Interviewer: How does a small protein grip a site where a strand's polar backbone lies beside greasy side chains and a partly polar helix? Our target is NADH dehydrogenase from Synergistaceae.

Target: MSVAVKICIGTYCHLRGAYNVLQLFQHEIEERDLHDKIEISGSFCMGHCENGVSVEVDGKIYSVSPESAREFFEGTILKRL

Starting 89-residue minibinder: NHNHNHNHLRYKLTFQPEAVEEMMAHGDAASLEPLREPVVMTSARDARRFLARVRRIRRANAKSPIVAAKLDTAIDFLEKLVGMYEAMD

Here is the predicted structure of the unmutated complex.
């Protein structure tokens, strides 16, 4: 089954680099040919992001920064495949 | 797959219900109601259509600072998303 990844795109998450996180995840998915294994979605919200961009993976919420996004992809998203 | 990158970038975008309700409380509720529905995009054309729709709603709510601010954030993100799709084509 596919892994569901949702990225928060609220005011604070946008300022903290939500687009850059999405762009990095998309790049990794294309490089690894994982289009059928990972489903990416986004949510425009008004919530606060605790220490970065809020990313939900299969129902669990993490805080991700553009600087840590590749490690998060490899360490969390790929591990659920 | 020489065409593998086209149209398989699928994004489902939504506004959180709380954000839509806050905007509707401070703006033109009828113009904002369509933002309750998720939008699925698979191309630059889809992204441009949604961006244009959000821009029209933003103009309809220009007198509300709360609505304008939230939609400006969405517009900025959508402009970047359009660029990302166009780079794939």
């Amino acid at each position: 089954m596919s892994v569901a990844v949702k990225i928060c795109i609220g005011t604070y998450c946008h300022l903290r680099g939500a687009y850059n996180v999405l762009q990095l995840f998309q790049h990794e998915i294309e490089e690894r040919d994982l289009h059928d294994k990972i489903e990416i979605s986004g949510s425009f919200c008004m919530g606060h992001c605790e220490n970065g961009v809020s990313v939900e993976v299969d129902g669990k919420i993490y805080s991700v920064s553009p600087e840590s996004a590749r490690e998060f992809f490899e360490g969390t998203i790929l591990k659920r495949l | 797959n020489h065409n593998h990158n086209h149209n398989h970038l699928r994004y489902k975008l939504t506004f959180q219900p709380e954000a839509v309700e806050e905007m509707m409380a401070h703006g033109d509720a009828a113009s904002l109601e369509p933002l309750r529905e998720p939008v699925v995009m698979t191309s630059a054309r889809d992204a441009r259509r949604f961006l244009a729709r959000v821009r029209r709603i933003r103009r309809a709510n220009a007198k509300s600072p709360i609505v304008a601010a939230k939609l400006d954030t969405a517009i900025d993100f959508l402009e970047k998303l359009v660029g990302m799709y166009e780079a794939m084509d």

Designer: It has to cover nonpolar surface while replacing the hydrogen bonds that water supplies. All structures and binding changes here are computed predictions, not observations.

Interviewer: Each step mutates the best design so far, beginning with A19V+K80R. Binder Ala19 grazes target Phe44 and Met46, and Lys80 rests on target Tyr19.

Designer: The pair is predicted to improve binding and is kept. Val19 meets target Cys45 and Met46, while Arg80 lies against target His14 and Tyr19, with a backbone hydrogen bond to the latter. Either larger side chain could help.

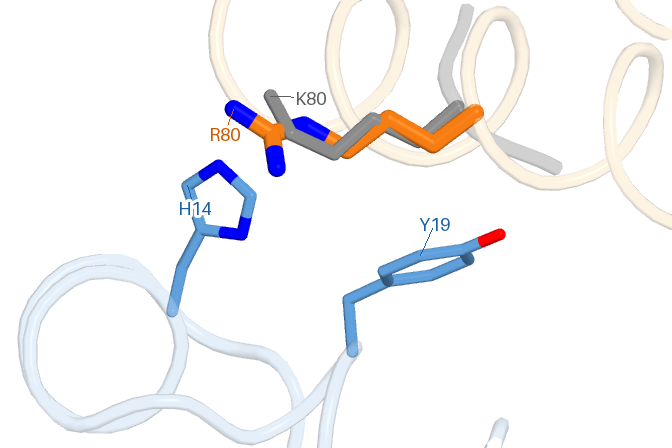
K80R near target His14 and Tyr19, with the old side chain gray, the new one orange and target residues blue. These views use one predicted model apiece and draw its polar contacts as dashes; the discussion ignores those that don't recur across predictions.

Interviewer: What about Q16Y+K70Y? Gln16 pairs backbones with target Phe44 and touches Cys45; Lys70 contacts target Met46.

Designer: It ranks lower and is dropped. No reliable bound arrangement emerges, so the cause is unclear.

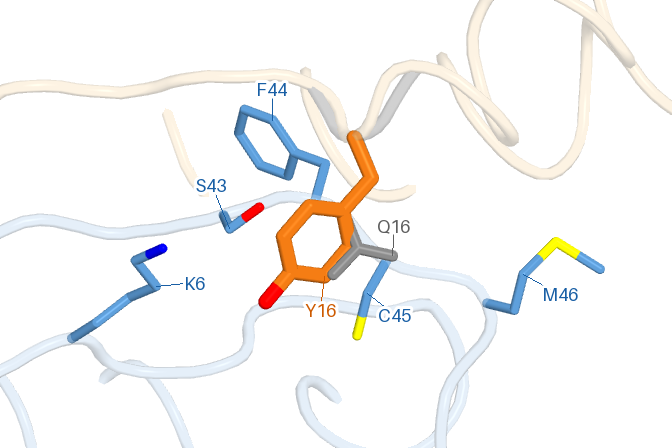
Q16Y near target Ser43, Phe44 and Cys45.

Interviewer: And Q16P alone, at that backbone pairing?

Designer: The predicted effect is negative, so Gln16 stays. The pose is uncertain, but proline lacks an amide hydrogen and may disturb the pairing.

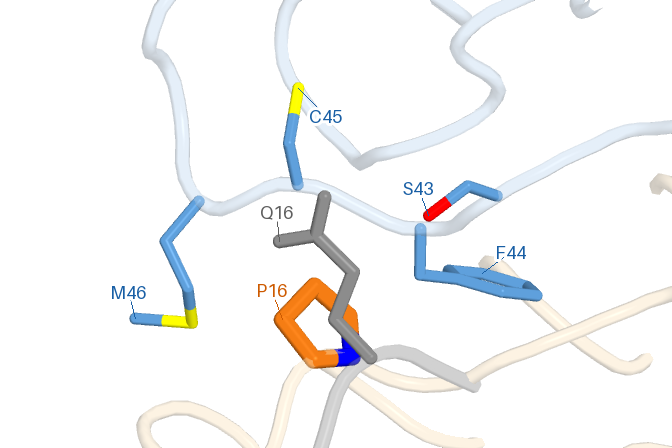
Q16P near target Ser43, Phe44 and Cys45.

Interviewer: In R10K+L13T, Arg10 skims target Ile40, and strand residue Leu13 covers target Gly42 and Phe44.

Designer: It is predicted to be harmless, but brings no gain and is left aside. Lys10 remains peripheral, while Thr13 hydrogen-bonds to the backbone of target Gly42, perhaps offsetting lost packing.

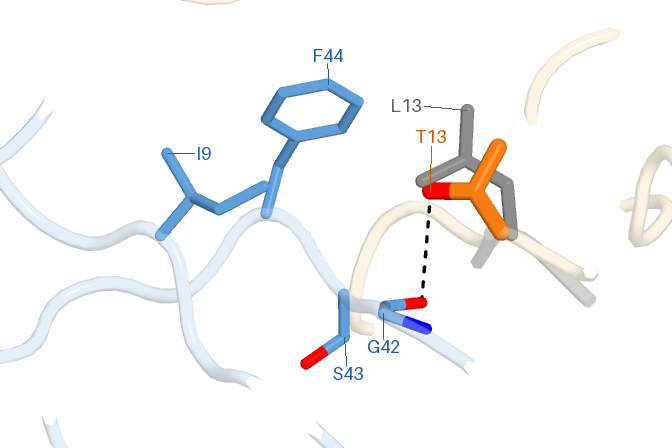
L13T near target Gly42 and Phe44.

Interviewer: R80V+M88K changes the fourth helix, where Arg80 meets target His14 and Tyr19, and Met88 touches target Glu30.

Designer: It underperforms in silico and is discarded. Lys88 forms a salt bridge with target Glu30, but Val80 retains only the Tyr19 packing. A short, branched side chain may suit this helix poorly.

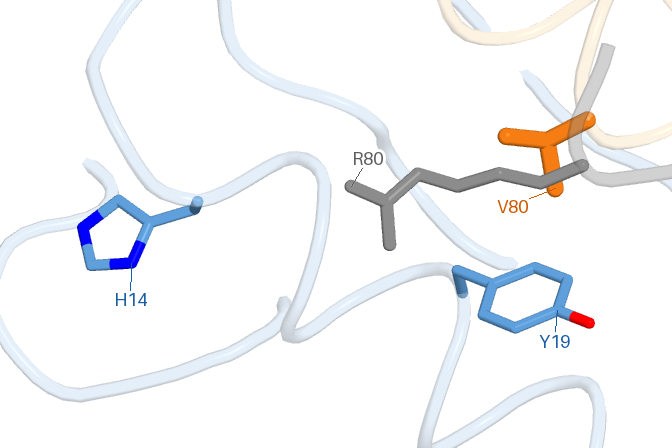
R80V near target His14 and Tyr19.

Interviewer: What does A74Y do, where Ala74 sits against target Phe44?

Designer: It is predicted to impair binding, so alanine stays. There is no dependable pose; I suspect the ring lacks room.

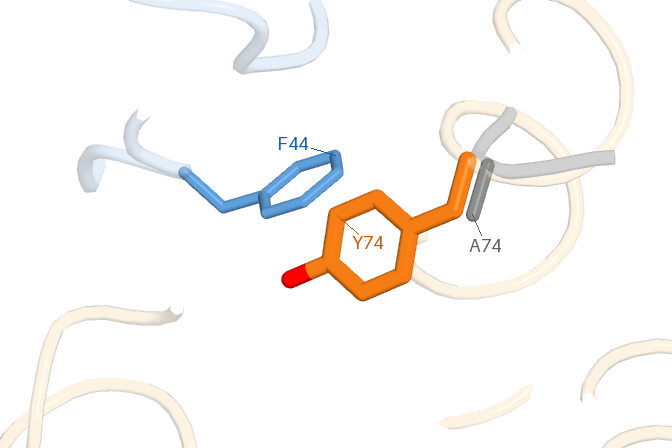
A74Y near target Phe44.

Interviewer: And A74E+R80F, replacing that alanine and the arginine beside target His14 and Tyr19?

Designer: It ranks far lower and is rejected. The binder cannot be placed with confidence. Burying a charge against target Phe44 could be costly, though Phe80 may contribute.

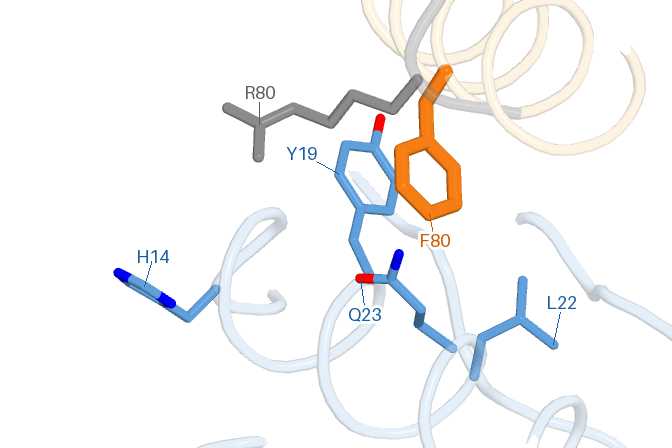
R80F near target His14, Tyr19, Leu22 and Gln23.

Interviewer: With L9I+T73D, Leu9 starts against target Gln26, and Thr73 hydrogen-bonds to target Thr11.

Designer: The pair is predicted to be harmful and is dropped. Ile9 keeps its contact, but Asp73 only brushes target Gly10 and Thr11, so the missing hydrogen bond may matter.

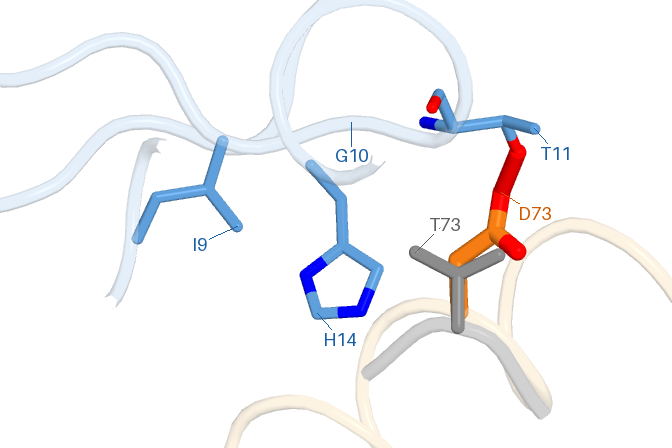
T73D near target Gly10 and Thr11.

Interviewer: How about N7H+M84R? Loop residue Asn7 hardly reaches target His35, while Met84 leans on target Gln23 and Gln26.

Designer: It outperforms the best design so far in silico, and both mutations carry forward. His7 just grazes target Glu30, whereas Arg84 packs against and hydrogen-bonds to target Gln23. Binder Tyr11 and Gln16 gain hydrogen bonds to target Gln23 and the Met46 backbone, respectively. Arginine plausibly suits this polar stretch of helix.

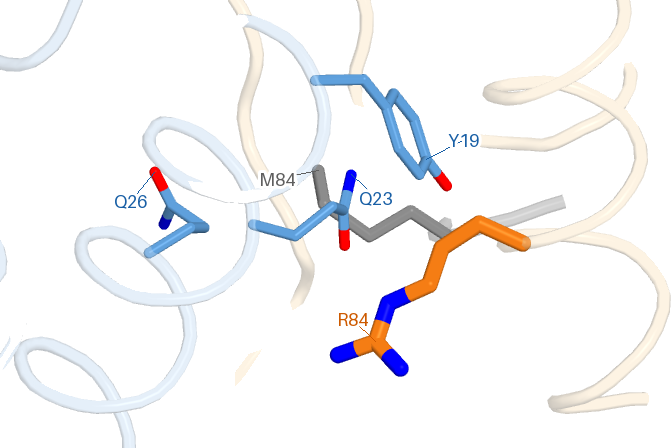
M84R near target Tyr19, Gln23 and Gln26.

Interviewer: K12R+R84M restores the methionine facing target Gln23 and alters Lys12, which touches target Ser41 and pairs backbones with Gly42.

Designer: The predicted effect is negative, and neither is kept. Arg12 makes the same contacts, while Met84 lies on target Tyr19 and Gln23 without a hydrogen bond. That points toward the reversion without isolating it.

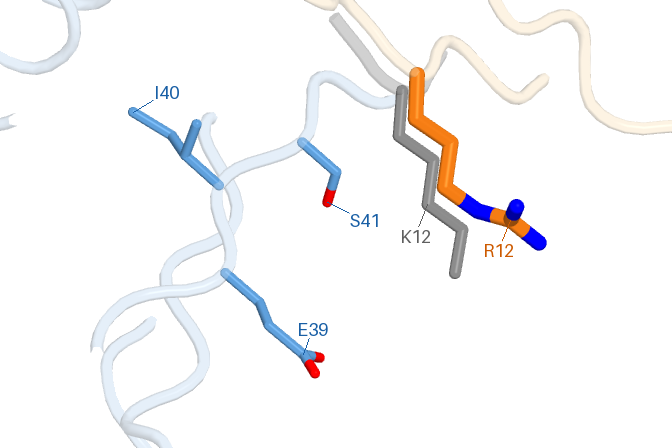
K12R near target Glu39, Ile40 and Ser41.

Interviewer: And K70F, where Lys70 now only skims target Met46?

Designer: It ranks lower, so lysine remains. Phe70 reaches target Thr11 and Met46, but binder Tyr11 and Arg84 lose their hydrogen bonds to target Gln23. The added packing may shift how the binder sits.

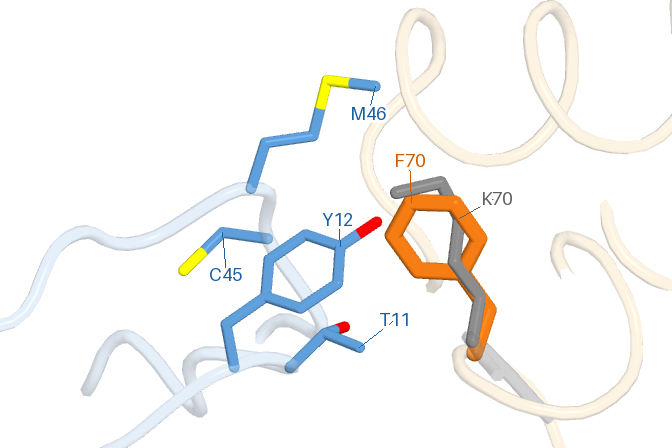
K70F near target Thr11 and Met46.

Interviewer: In H7D+R80L, His7 grazes target Glu30, and Arg80 contacts target Tyr19 close to the target's similarly charged Arg16.

Designer: Predicted binding is about unchanged, and the pair is not adopted. Asp7 has no lasting contact; Leu80 nestles against target Leu15, Arg16 and Tyr19. Packing and reduced repulsion may balance the lost hydrogen bond, so a positive charge seems optional here.

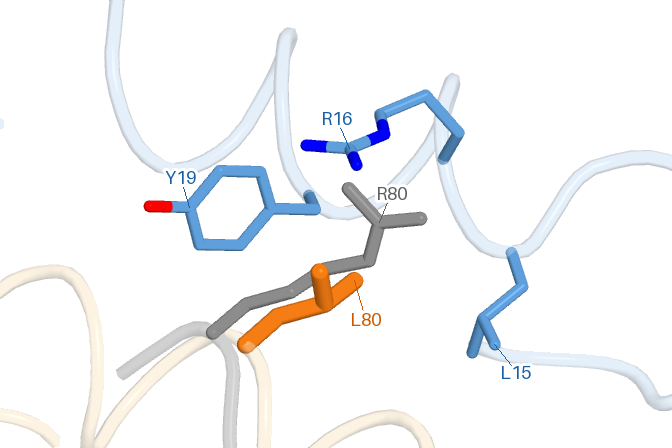
R80L near target Leu15, Arg16 and Tyr19.

Interviewer: What about E18F? Glu18, in the first helix, scarcely meets target Met46.

Designer: It is predicted to impair binding severely and is discarded. No trustworthy pose results, and such a light original contact does not explain the loss.

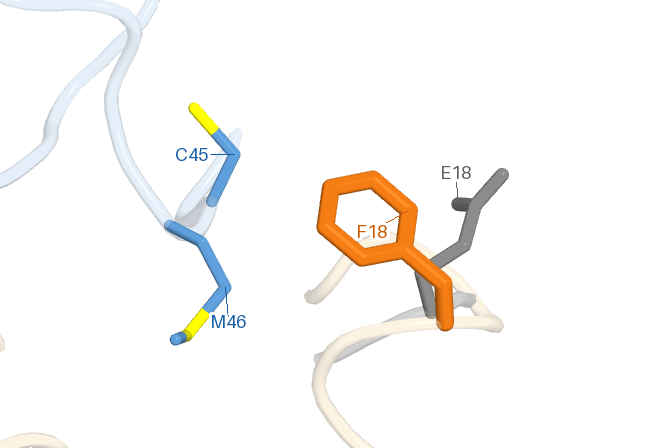
E18F near target Cys45 and Met46.

Interviewer: L9V+K70S shortens Leu9, on target Gln26 and Glu30, and Lys70, at the edge of target Met46.

Designer: It underperforms in silico and is dropped. Val9 keeps both partners, Ser70 has no stable one, and the hydrogen bonds to target Gln23 disappear. Either shortening might loosen the fit.

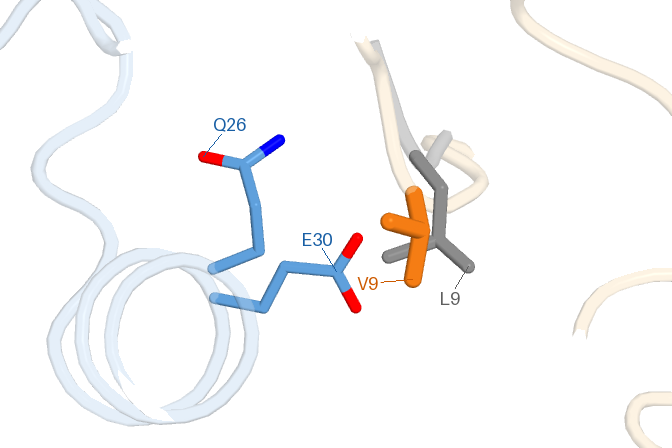
L9V near target Gln26 and Glu30.

Interviewer: Y11F removes a hydroxyl from the binder's strand. Tyr11 touches target Leu22 and Gln26 and hydrogen-bonds to Gln23.

Designer: It ranks far higher and is kept. Phe11 settles against target Leu22, Ile40, Ser41 and Gly42, and binder Leu9 gains target Ile29, His35 and Ile40. Without its hydroxyl, the ring can probably occupy a more nonpolar spot, outweighing the hydrogen bonds to target Gln23 that it and Arg84 give up.

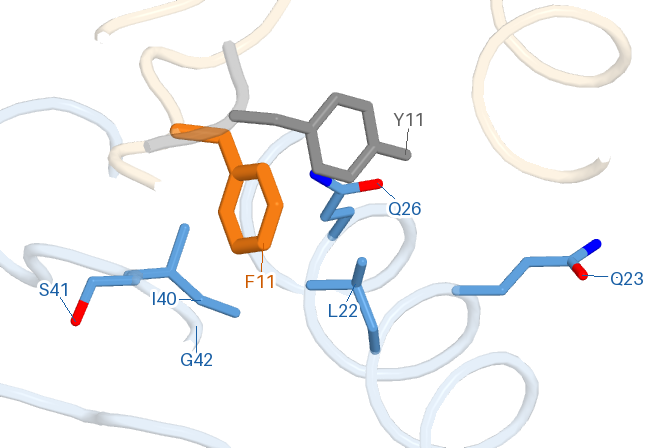
Y11F near target Leu22, Gln23, Ile40 and Gly42.

Interviewer: L9F+F77H alters that leucine, between the target's helix and strand, plus Phe77, which contacts target Ile9, Tyr19, Leu22 and Phe44.

Designer: The predicted effect is strongly negative, so both are rejected. Without a reliable pose, I can only suggest that histidine is too polar for this patch, or that Phe9 crowds its neighbors.

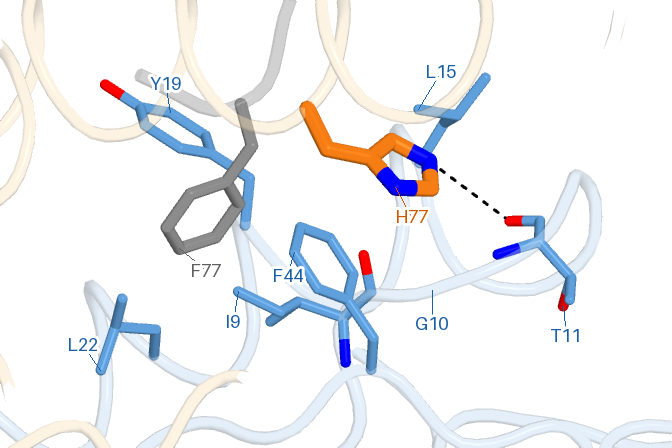
F77H near target Ile9, Tyr19, Leu22 and Phe44.

Interviewer: And L13H+D76Y? Leu13 covers target Gly42 and Phe44; Asp76 has no consistent partner.

Designer: It is predicted to be very harmful and is dropped. His13 moves to target Ile9, Tyr76 finds no steady contact, and binder Phe77 loses target Phe44. Uncovering that target ring is a likely cost.

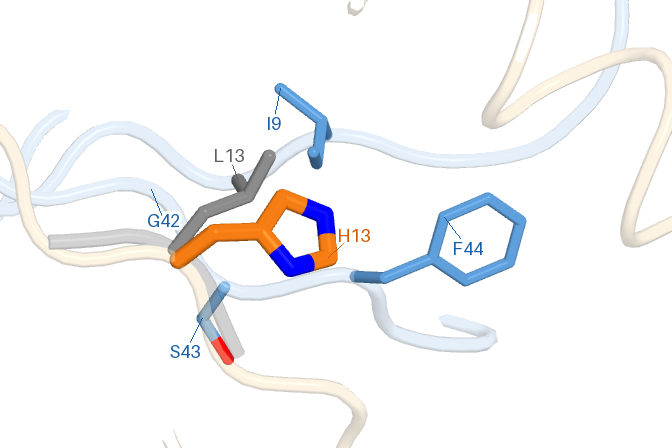
L13H near target Ile9, Gly42 and Phe44.

Interviewer: A74M+L81F enlarges Ala74, against target Phe44, and Leu81, which brushes target Tyr19, Leu22 and Gln26.

Designer: It ranks far lower and is not kept. Met74 still meets target Phe44 and Phe81 presses on target Leu22, but binder Leu9 loses target Ile29, His35 and Ile40. Extra bulk may wedge the surfaces apart.

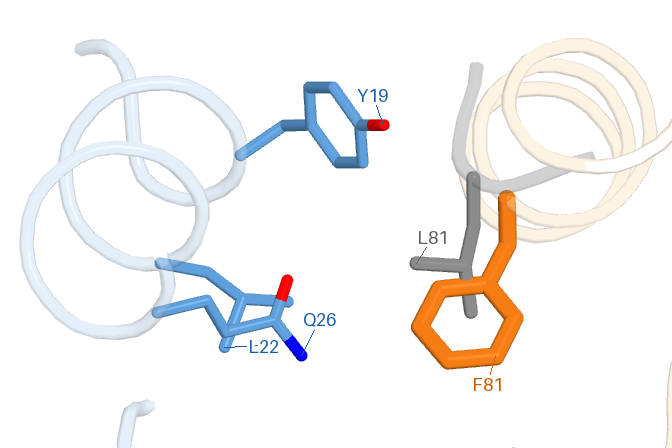
L81F near target Tyr19, Leu22 and Gln26.

Interviewer: Which design is best overall?

Designer: The one carrying N7H+Y11F+A19V+K80R+M84R, predicted to bind far better than the start.

Its sequence: NHNHNHHHLRFKLTFQPEVVEEMMAHGDAASLEPLREPVVMTSARDARRFLARVRRIRRANAKSPIVAAKLDTAIDFLERLVGRYEAMD

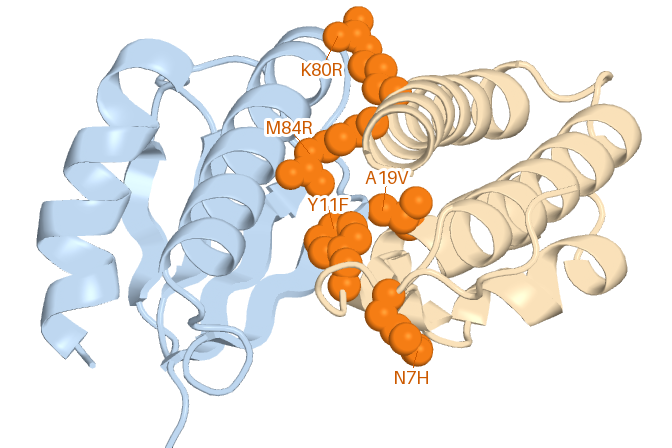
The final complex, with the target pale blue, the binder pale orange and side chains that differ from the start as orange spheres.

Interviewer: So what does this target want from a binder?

Designer: The predictions favor backbone pairing from binder Lys12, Thr14 and Gln16 to target Gly42 and Phe44, surrounded by nonpolar side chains. Binder Leu13, Phe15, Phe77 and a small Ala74 enclose target Phe44, while Leu9 and Phe11 fill the space between the target's helix and strand. Phenylalanine over tyrosine at position 11 is the clearest single preference.

At the edges, they favor Val19 by target Cys45 and Met46, a longer side chain such as arginine or leucine at 80 over target Tyr19, and Arg84, which ends up hydrogen-bonded to target Gln26 and salt-bridged to Glu30. Those three preferences rest on paired mutations.

They disfavor proline at binder position 16, aromatic rings at 18, 70 or 74 and, less certainly, histidine at 13 or 77 and extra bulk at 81. A new contact is expected to help only if the rest of the interface stays well seated.